Q: Which surface of the target, a DUF1642 domain-containing protein from bacteria, does this 63-residue minibinder cover? These are the starting sequences.
Target: MSMAHFKLGDAVVVKPNVKDPDLNIDLGGWQGRISEIKEKDNIICIAWDSLTLKQIPDEIIARCEEEGMDWTRIYLYSDEVERATPRDSEDDVEEAIAMLEERHVWSYLGEQGKRIQAVLDQAEELGDEWSEFEAWENYLQQVLKFPFQAEVSEWQEKGPLRTGAKVTVLEIEEIEDMYGILVSIRYGRRHYVVPLCDLEVVDKSSPNYQPVDDYATWFANR
Starting binder: MRRRREVEIELVVPLSYSPRRLARKHLRELRREYPRARELDWEVYPLDGRRRRIILRFIVRER

A model of the two together, with the target as the first chain:
Amino acid sequence: MSMAHFKLGDAVVVKPNVKDPDLNIDLGGWQGRISEIKEKDNIICIAWDSLTLKQIPDEIIARCEEEGMDWTRIYLYSDEVERATPRDSEDDVEEAIAMLEERHVWSYLGEQGKRIQAVLDQAEELGDEWSEFEAWENYLQQVLKFPFQAEVSEWQEKGPLRTGAKVTVLEIEEIEDMYGILVSIRYGRRHYVVPLCDLEVVDKSSPNYQPVDDYATWFANR
Amino acid sequence: MRRRREVEIELVVPLSYSPRRLARKHLRELRREYPRARELDWEVYPLDGRRRRIILRFIVRER
Repeated sequence: MSMAHFKLGDAVVVKPNVKDPDLNIDLGGWQGRISEIKEKDNIICIAWDSLTLKQIPDEIIARCEEEGMDWTRIYLYSDEVERATPRDSEDDVEEAIAMLEERHVWSYLGEQGKRIQAVLDQAEELGDEWSEFEAWENYLQQVLKFPFQAEVSEWQEKGPLRTGAKVTVLEIEEIEDMYGILVSIRYGRRHYVVPLCDLEVVDKSSPNYQPVDDYATWFANR
Repeated sequence: MRRRREVEIELVVPLSYSPRRLARKHLRELRREYPRARELDWEVYPLDGRRRRIILRFIVRER
């Protein structure tokens, strides 16, 4: 009985020609530690070790993030693995996971996440909110074509602007801590300054649509 | 007059899926309609040896 030979924490290596049925990738030679045993089903959970984690292609990790799959572990039948010699520590695993999670923080958004990450890579100090706002302002100044039509997508607590109001966006004004990038707009005969994250570009075929949507998505999820 | 309400999403998925990652994915989609949506919790139930049922819960504010 192969299950009687495995215990939690045992190091194992995946046998040749074993595939992940969900990702359709070859797992042969991947190594980790048993983190769970489902004895009745003859199934084990393998938490990948740090060397395996670091060799997973970034494309596979990004795909997992986008699809909602866990790239840090796998469930296999007990006869799909063999005993192996440990080659790292649990601290090494935690460090590898933390590094990869930081690299892939936006990957769950797919192509939009790649565009967001490209903007954030221009920040002078990663993880600093002000630096990230400045990167967005620089990027949006380069790519937006003013003026453009937008629609208010968010309730305005006090003022004439209601959800659905059509406005003309004239220019980027400044950055504010709570509201992010502020833009000047025209509504009828009046001018206002509003957060860009509260606006959606009316013309979805406009080159302005995607950059504004990318910014608003980042702002909502930061 | 804004009203809070719960939204529940039920999924049946292979064991390879993560409730945390699924919640984040679905919250992103929910926030397109409800910008102030936030995650409440999730529950996981075994279904069979290779699958499980995941219930994701969110709270939204009507627009």

A: It covers a largely acidic face. The target offers Asp22 on one loop, Gly68, Met69 and Asp70 on another, and the helix acids Glu65 and Glu101. Among them lie Lys38, Ile43, Tyr75 and Tyr108. The binder meets this with a loop, residues 15 to 18, and an arginine-rich first helix. All of it, structures and outcomes alike, is computed by a model; nothing has been measured.

Q: Take the edits Arg2 to Val and Arg21 to Phe. Arg2 has no steady target contact, while Arg21 forms salt bridges with target Glu65 and Asp70 and lies against Gly68. What happens?

A: Predicted binding is about unchanged, so the baseline stays. Val2 still touches nothing steadily. Phe21 loses the salt bridges but rests on Glu65, Gly68, Met69, Asp70 and Trp71. Its aromatic contacts may make up for the lost charge pairs.

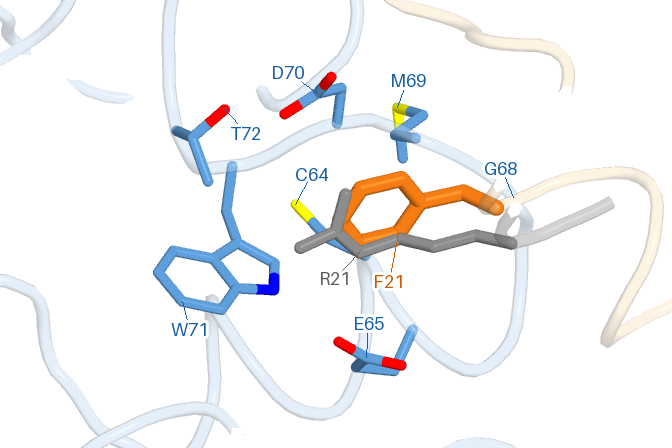
Arg21 to Phe beside target residues Glu65, Gly68, Met69, Asp70 and Trp71, with the old side chain gray, the new one orange and the target blue. Dashes in these pictures mark polar contacts in a single prediction; only those that persist from model to model count as bonds in the text.

Q: Next, Ser16 to Arg with Ser18 to His. Ser16 hydrogen-bonds to target Asp22 and pairs backbone to backbone with Asp70; Ser18 pairs the same way with Gly68 and touches Asp70.

A: This variant is predicted to weaken binding greatly, and neither edit is kept. Arg16 gains salt bridges with Asp20 and Asp22, and both backbone pairings survive. However, Pro14 loses Asp22 and Arg20 loses Glu101. Two much larger side chains may crowd this loop, though the contacts don't settle it.

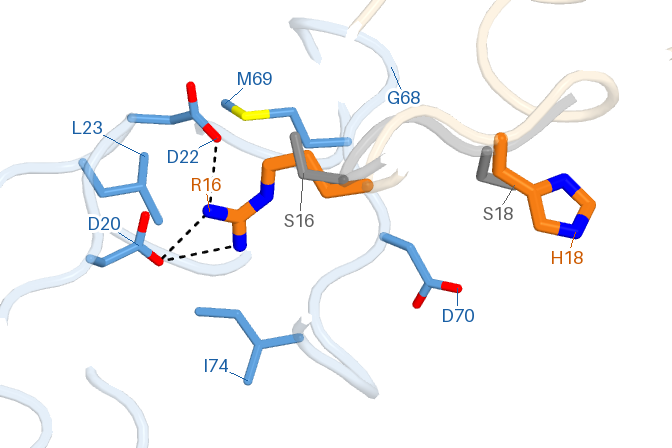
Ser16 to Arg and Ser18 to His near target residues Asp20, Asp22, Met69 and Asp70.

Q: What about Arg20 to His and Arg24 to Lys? Arg20 has a salt bridge with target Glu101; Arg24 has one with Glu65 and also touches Tyr108.

A: The model sees no real change, and the baseline stands. His20 has no steady contact, and Lys24 keeps Tyr108 but not the Glu65 salt bridge. Arg28 gains a hydrogen bond to the backbone of Tyr108, which may offset some of the loss.

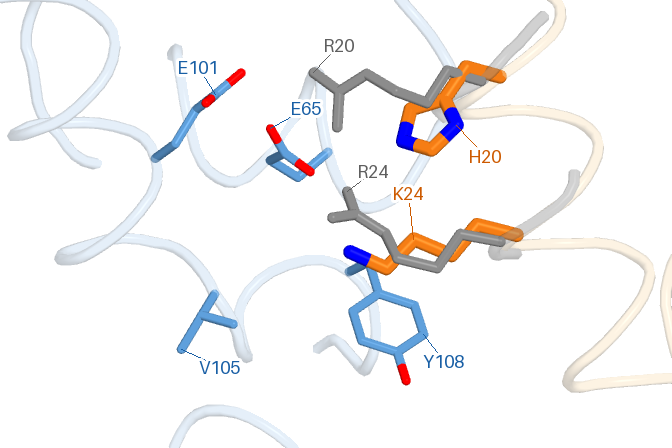
Arg20 to His and Arg24 to Lys near target residues Glu65, Glu101, Val105 and Tyr108.

Q: Now Arg31 to Ala and Arg36 to Phe. Arg31 only grazes target Asn221, and Arg36 has a salt bridge with Glu154.

A: Again predicted binding hardly moves, so neither edit is adopted. Ala31 and Phe36 have no steady contact, and Arg20 loses Glu101 as well. These peripheral charges seem to contribute little here.

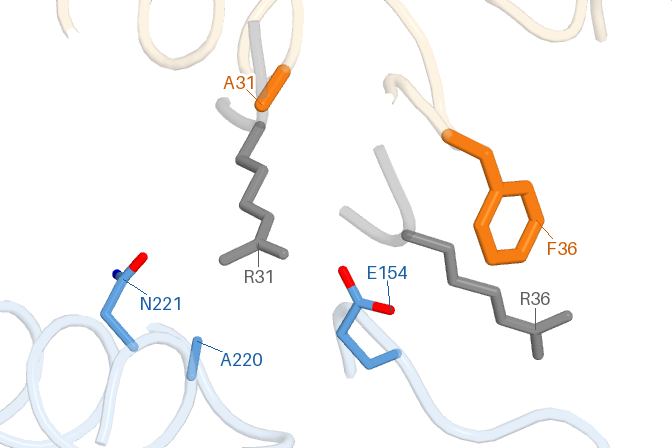
Arg31 to Ala and Arg36 to Phe near target residues Glu154, Ala220 and Asn221.

Q: Consider Leu15 to Tyr, alongside Arg32 to Gln. Leu15 sits against target Lys38 and Tyr75; Arg32 touches nothing steadily.

A: The pair is predicted to weaken binding, and the baseline is retained. Tyr15 keeps both neighbors and adds a hydrogen bond to Lys38, while Gln32 remains without contact. The contacts alone don't explain the loss; Tyr's extra bulk is one possibility.

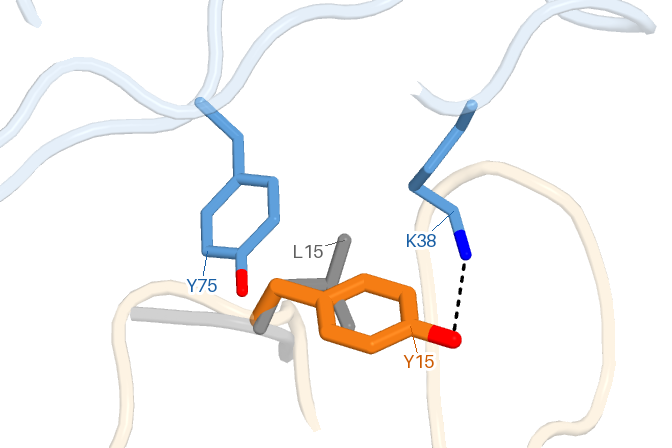
Leu15 to Tyr against target residues Lys38 and Tyr75.

Q: And Leu15 to Gln, with Pro35 to Glu? Leu15 is the same contact with Lys38 and Tyr75, and Pro35 has no steady one.

A: A large predicted loss, so both are dropped. Gln15 keeps Tyr75 but not Lys38, and Glu35 touches nothing. A polar side chain probably suits the face of Tyr75 less well than Leu, though Glu35 also adds a negative charge to a binder facing an acidic target.

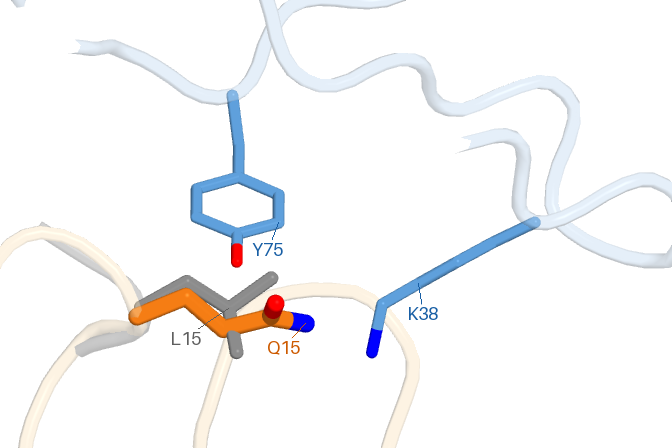
Leu15 to Gln near target residues Lys38 and Tyr75.

Q: Try Pro14 to Lys and Leu15 to Met. Pro14 lies against target Asp22, and Leu15 against Lys38 and Tyr75.

A: Binding is predicted to be far weaker, and the baseline holds. Lys14 does form a salt bridge with Asp22, and Arg50 gains a hydrogen bond to Tyr77, but Met15 keeps only Tyr75. The lost contact with Lys38 may matter, yet the two edits can't be separated.

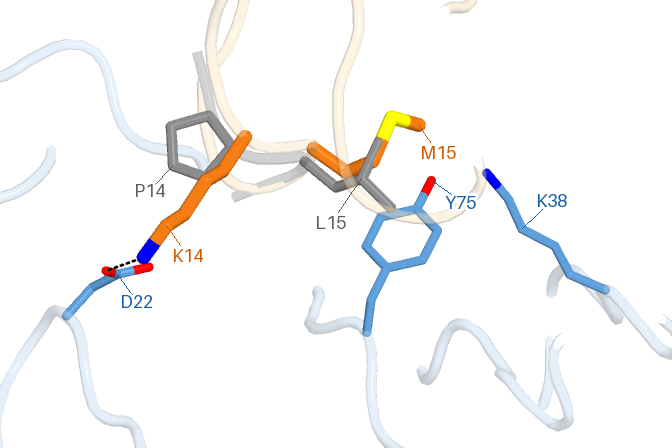
Pro14 to Lys and Leu15 to Met near target residues Asp22, Lys38 and Tyr75.

Q: Next come Ser16 to Thr and Leu22 to Phe. Ser16 has its hydrogen bond to target Asp22 and its backbone pairing with Asp70; Leu22 sits on Gly68.

A: The model predicts weaker binding, so neither is carried forward. Thr16 keeps both of Ser16's bonds. Phe22 only grazes Glu67 and Gly68, and Tyr17 loses Gly68. A bulky aromatic at 22 may fit poorly beside Gly68, but no variant tests it alone.

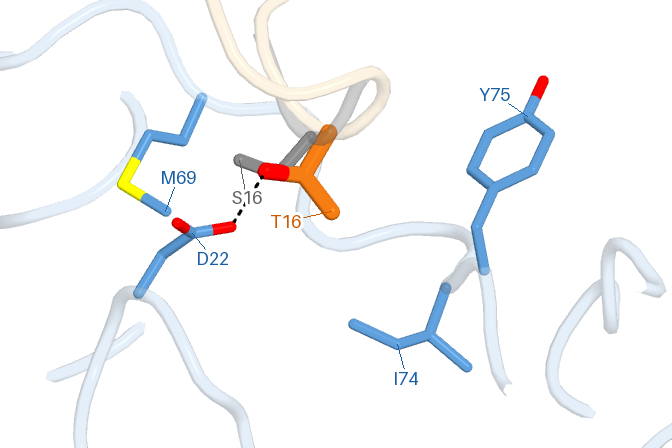
Ser16 to Thr near target residues Asp22, Met69 and Tyr75.

Q: How about Pro14 to Ser with Gly49 to Lys? Pro14 touches target Asp22, and Gly49 grazes Lys38, Asp41 and Ile43.

A: This variant is predicted to strengthen binding, and both edits enter the baseline. Ser14 hydrogen-bonds to Asp22. Lys49 lies on Asp41 and Ile43, with a hydrogen bond from its backbone to Lys38. A polar group near one acid and a positive charge near another are plausible reasons, but the credit can't be divided.

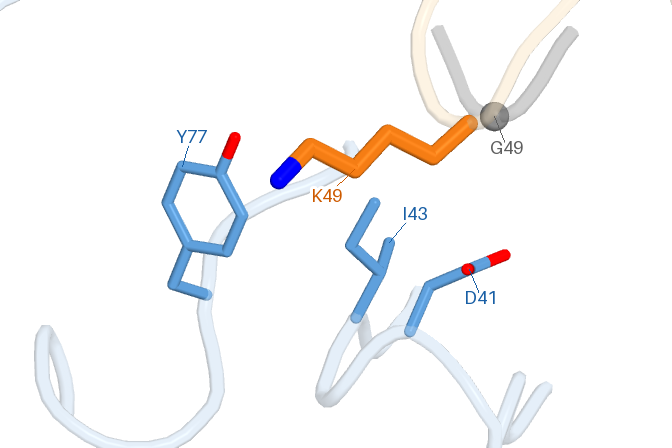
Gly49 to Lys near target residues Asp41, Ile43 and Tyr77.

Q: On that new baseline, Arg24 to Lys returns, now with Arg28 to Ala. Arg24 has the salt bridge with target Glu65 and touches Tyr108; Arg28 lies on Leu109.

A: Binding is predicted to strengthen again, and Lys24 and Ala28 join the baseline. Lys24 hydrogen-bonds to the backbone of Val105 and keeps Tyr108, which Ala28 now touches too. Arg21 adds a salt bridge with Glu101, and Arg31 a hydrogen bond to the backbone of Ala220. The smaller Ala may ease the fit around Tyr108. Lys24 brought no gain earlier beside His20, so Ala28 or the combination may matter more.

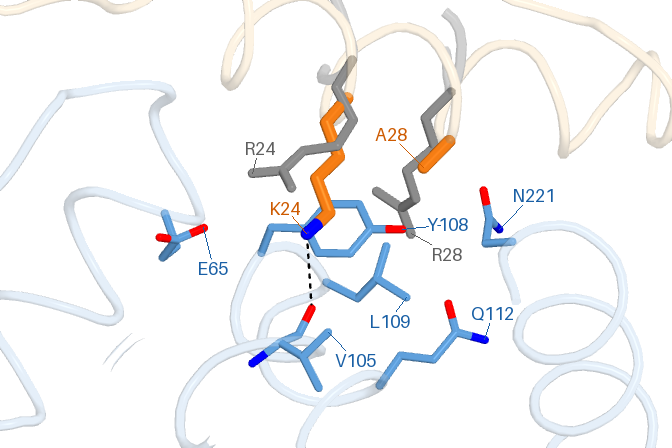
Arg24 to Lys and Arg28 to Ala near target residues Glu65, Val105, Tyr108 and Leu109.

Q: From here, Met1 to Leu and Arg36 to Gln. Met1 has no steady contact, and Arg36 holds a salt bridge with target Glu154.

A: Predicted binding stays level, and so does the baseline. Leu1 touches nothing steadily, and the uncharged Gln36 merely grazes Glu154. As with Phe36, losing this salt bridge appears to cost little.

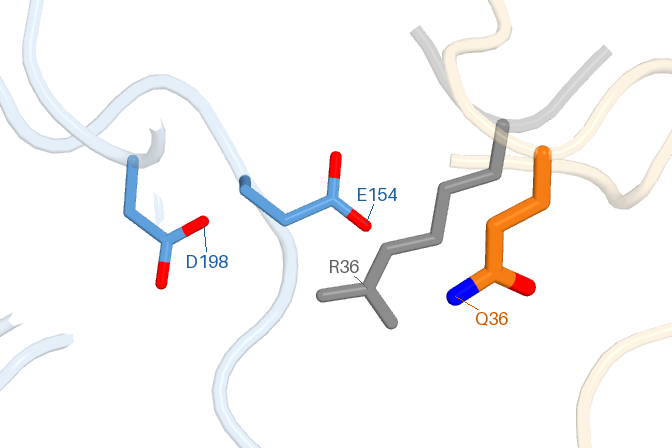
Arg36 to Gln near target residues Glu154 and Asp198.

Q: What if both neighboring arginines become leucine, Arg20 to Leu and Arg21 to Leu? Arg20 pairs with target Glu101; Arg21 pairs with Glu65, Asp70 and Glu101 and lies on Gly68, Asp70 and Trp71.

A: No clear change is predicted, and the arginines remain. Leu20 has no steady contact, while Leu21 rests on Gly68 and Met69. Lys24 picks up a salt bridge with Glu65. That, plus nonpolar contact with Met69, may balance the missing charges.

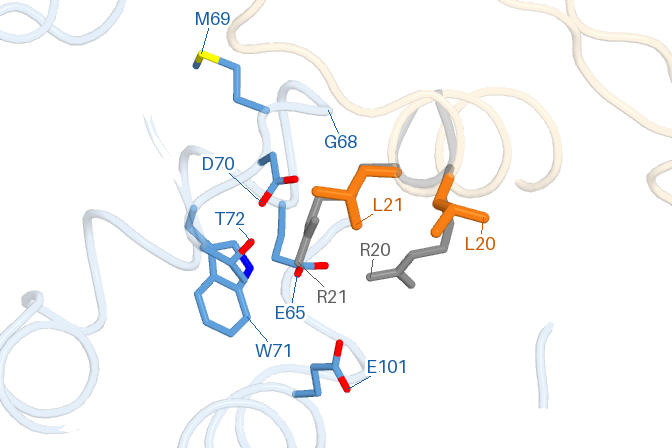
Arg20 to Leu and Arg21 to Leu near target residues Glu65, Gly68, Met69 and Glu101.

Q: Then Arg31 to Lys and Arg52 to Val. Arg31 touches target Ala220, hydrogen-bonding to its backbone and to Asn221; Arg52 sits near the like-charged Arg73.

A: The prediction is a near tie, so the baseline is untouched. Lys31 keeps Ala220 but loses Asn221, and Val52 has no steady contact. Lys probably serves here because it can still hydrogen-bond. Removing the like charge at 52 brings no visible benefit.

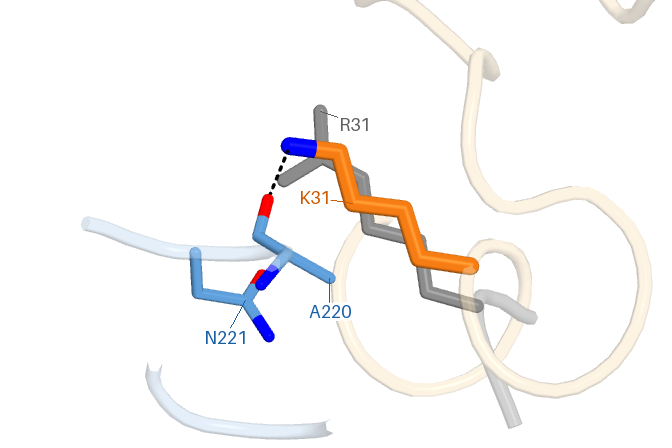
Arg31 to Lys near target residues Ala220 and Asn221.

Q: Ser16 to Gly, with Arg32 to Lys? Ser16 hydrogen-bonds to target Asp22, touches Met69 and pairs with the Asp70 backbone; Arg32 has a salt bridge with Asp213.

A: Binding is predicted to be much as before, and the edits are set aside. Gly16 keeps only the backbone pairing with Asp70. Lys32 trades Asp213 for a hydrogen bond to Gln112. The side chain of Ser16 may be less important than the backbone pairing.

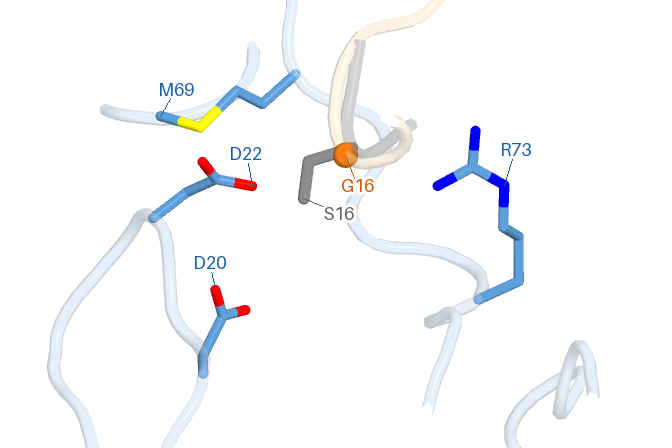
Ser16 to Gly near target residues Asp20, Asp22, Met69 and Arg73.

Q: Now Arg31 to Leu and Arg50 to Leu. Arg31 has its bonds to target Ala220 and Asn221, and Arg50 hydrogen-bonds to the backbone of Tyr75.

A: The model expects weaker binding, and both arginines stay. Leu31 only grazes Ala220 and Asn221, and Leu50 only grazes Ile43 and Tyr77. The likely reason is that Leu's nonpolar side chain can't replace the hydrogen bonds lost at either place.

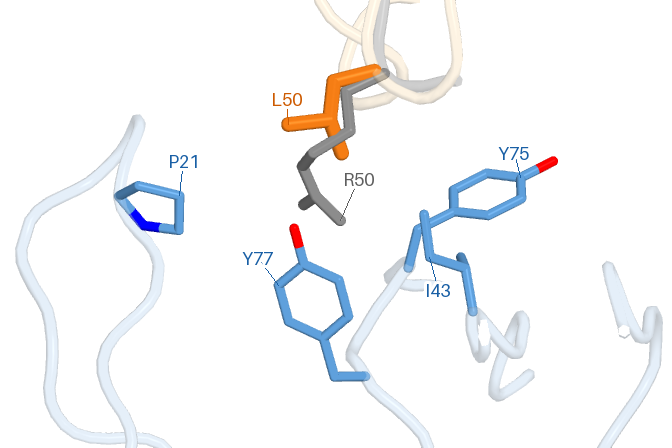
Arg50 to Leu near target residues Ile43, Tyr75 and Tyr77.

Q: What do Lys25 to Arg and Arg38 to Lys do? Lys25 lies against target Glu66 and Glu67; Arg38 has no steady contact.

A: Very little, by prediction, and the baseline carries on. Arg25 only grazes Glu66 and Tyr108, Lys38 of the binder touches nothing, and Arg32 gains a hydrogen bond to Gln112. Both edits preserve positive charge, which may be why so little shifts.

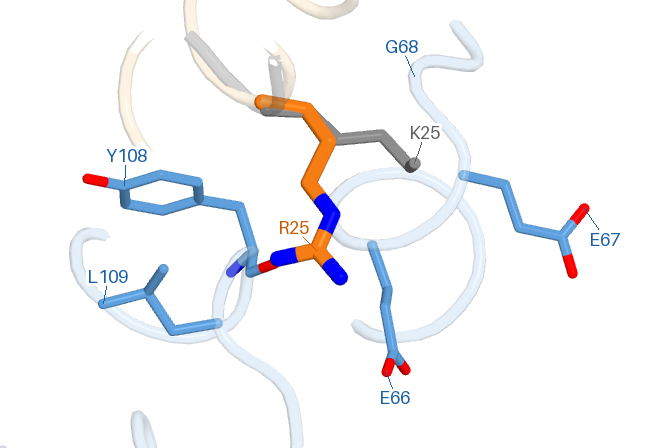
Lys25 to Arg near target residues Glu66, Glu67 and Tyr108.

Q: Consider two acids, Tyr17 to Asp and Lys24 to Glu. Tyr17 lies on target Gly68 and Met69; Lys24 touches Tyr108 and hydrogen-bonds to the backbone of Val105.

A: Binding is predicted to weaken severely, and the baseline stays. The model can't place this variant on the target with confidence, so there are no new contacts to interpret. Two negative charges facing an acidic surface would be expected to repel it, and Asp17 also gives up an aromatic ring.

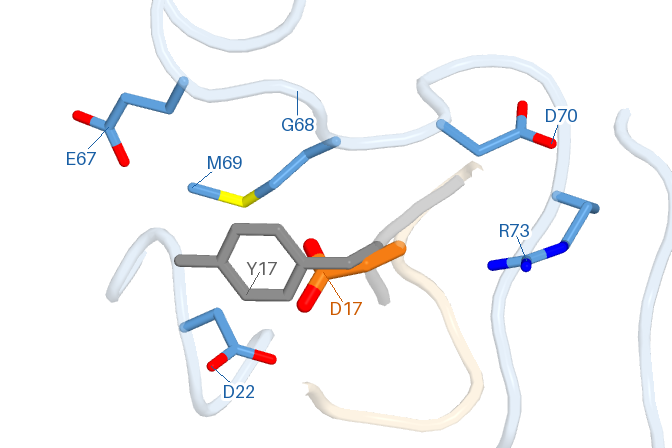
Tyr17 to Asp, laid onto the earlier design's pose, near target residues Gly68, Met69 and Asp70.

Q: And Met1 to Gly with Ser16 to Gly? Met1 touches nothing steadily, and Ser16 has the same contacts with target Asp22, Met69 and Asp70.

A: Predicted binding is essentially the same, so neither edit is taken up. Gly16 again keeps just the backbone pairing with Asp70, Gly1 makes no steady contact, and Arg50 now touches Ile43. This agrees with the earlier Gly16 variant: the Ser side chain looks dispensable.

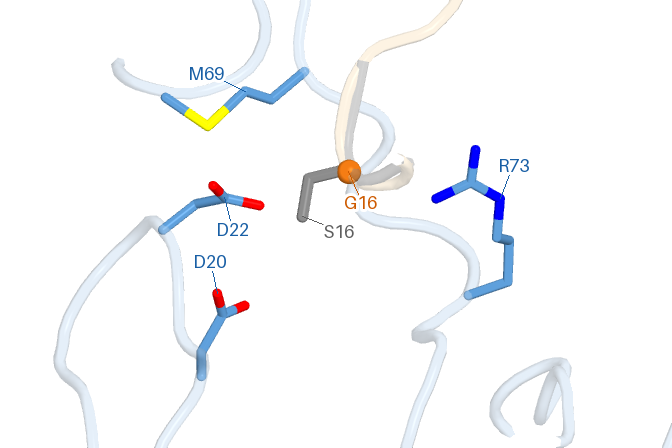
Ser16 to Gly near target residues Asp20, Asp22, Met69 and Arg73.

Q: Which design comes out best overall, then?

A: The baseline carrying Ser14, Lys24, Ala28 and Lys49 does, and it is predicted to bind far more strongly than the start.
Final binder: MRRRREVEIELVVSLSYSPRRLAKKHLAELRREYPRARELDWEVYPLDKRRRRIILRFIVRER

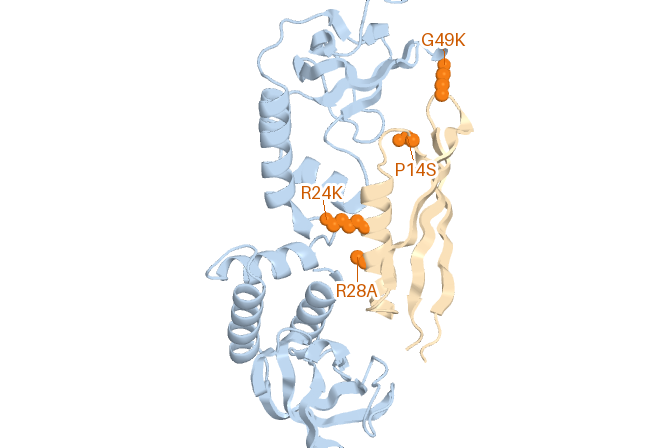
The whole final complex, with the target pale blue, the binder pale orange and the side chains that differ from the start as orange spheres.

Q: What does this target want from a binder?

A: The predictions favor a positive, well-fitted binder on an acidic face. At 15, keep Leu against Tyr75 and Lys38: Tyr, Gln and Met all came out weaker, though each had a partner edit. At 16, stay small. Ser and Gly look equivalent, while Arg and Thr appeared only in weaker pairs. Keep Tyr17 on Gly68 and Met69, and Leu22 on Gly68, with the caution that their replacements were never tested alone.

Ser14 and Lys49 are favored together near Asp22 and Asp41, as are Lys24 and Ala28 around Tyr108. Position 21 accepts Arg, Phe or Leu, so either charge or nonpolar contact may serve. Positions 20 and 36 tolerate losing their salt bridges. At 31, Lys does as well as Arg; keeping hydrogen-bonding side chains at 31 and 50 looks prudent, since replacing both with Leu weakened predicted binding.

Above all, avoid adding acids: both variants that did so fell far behind, though other changes came with them. And don't count on a new salt bridge to guarantee a gain, as Arg16 and Lys14 each formed one in a variant predicted to be much weaker.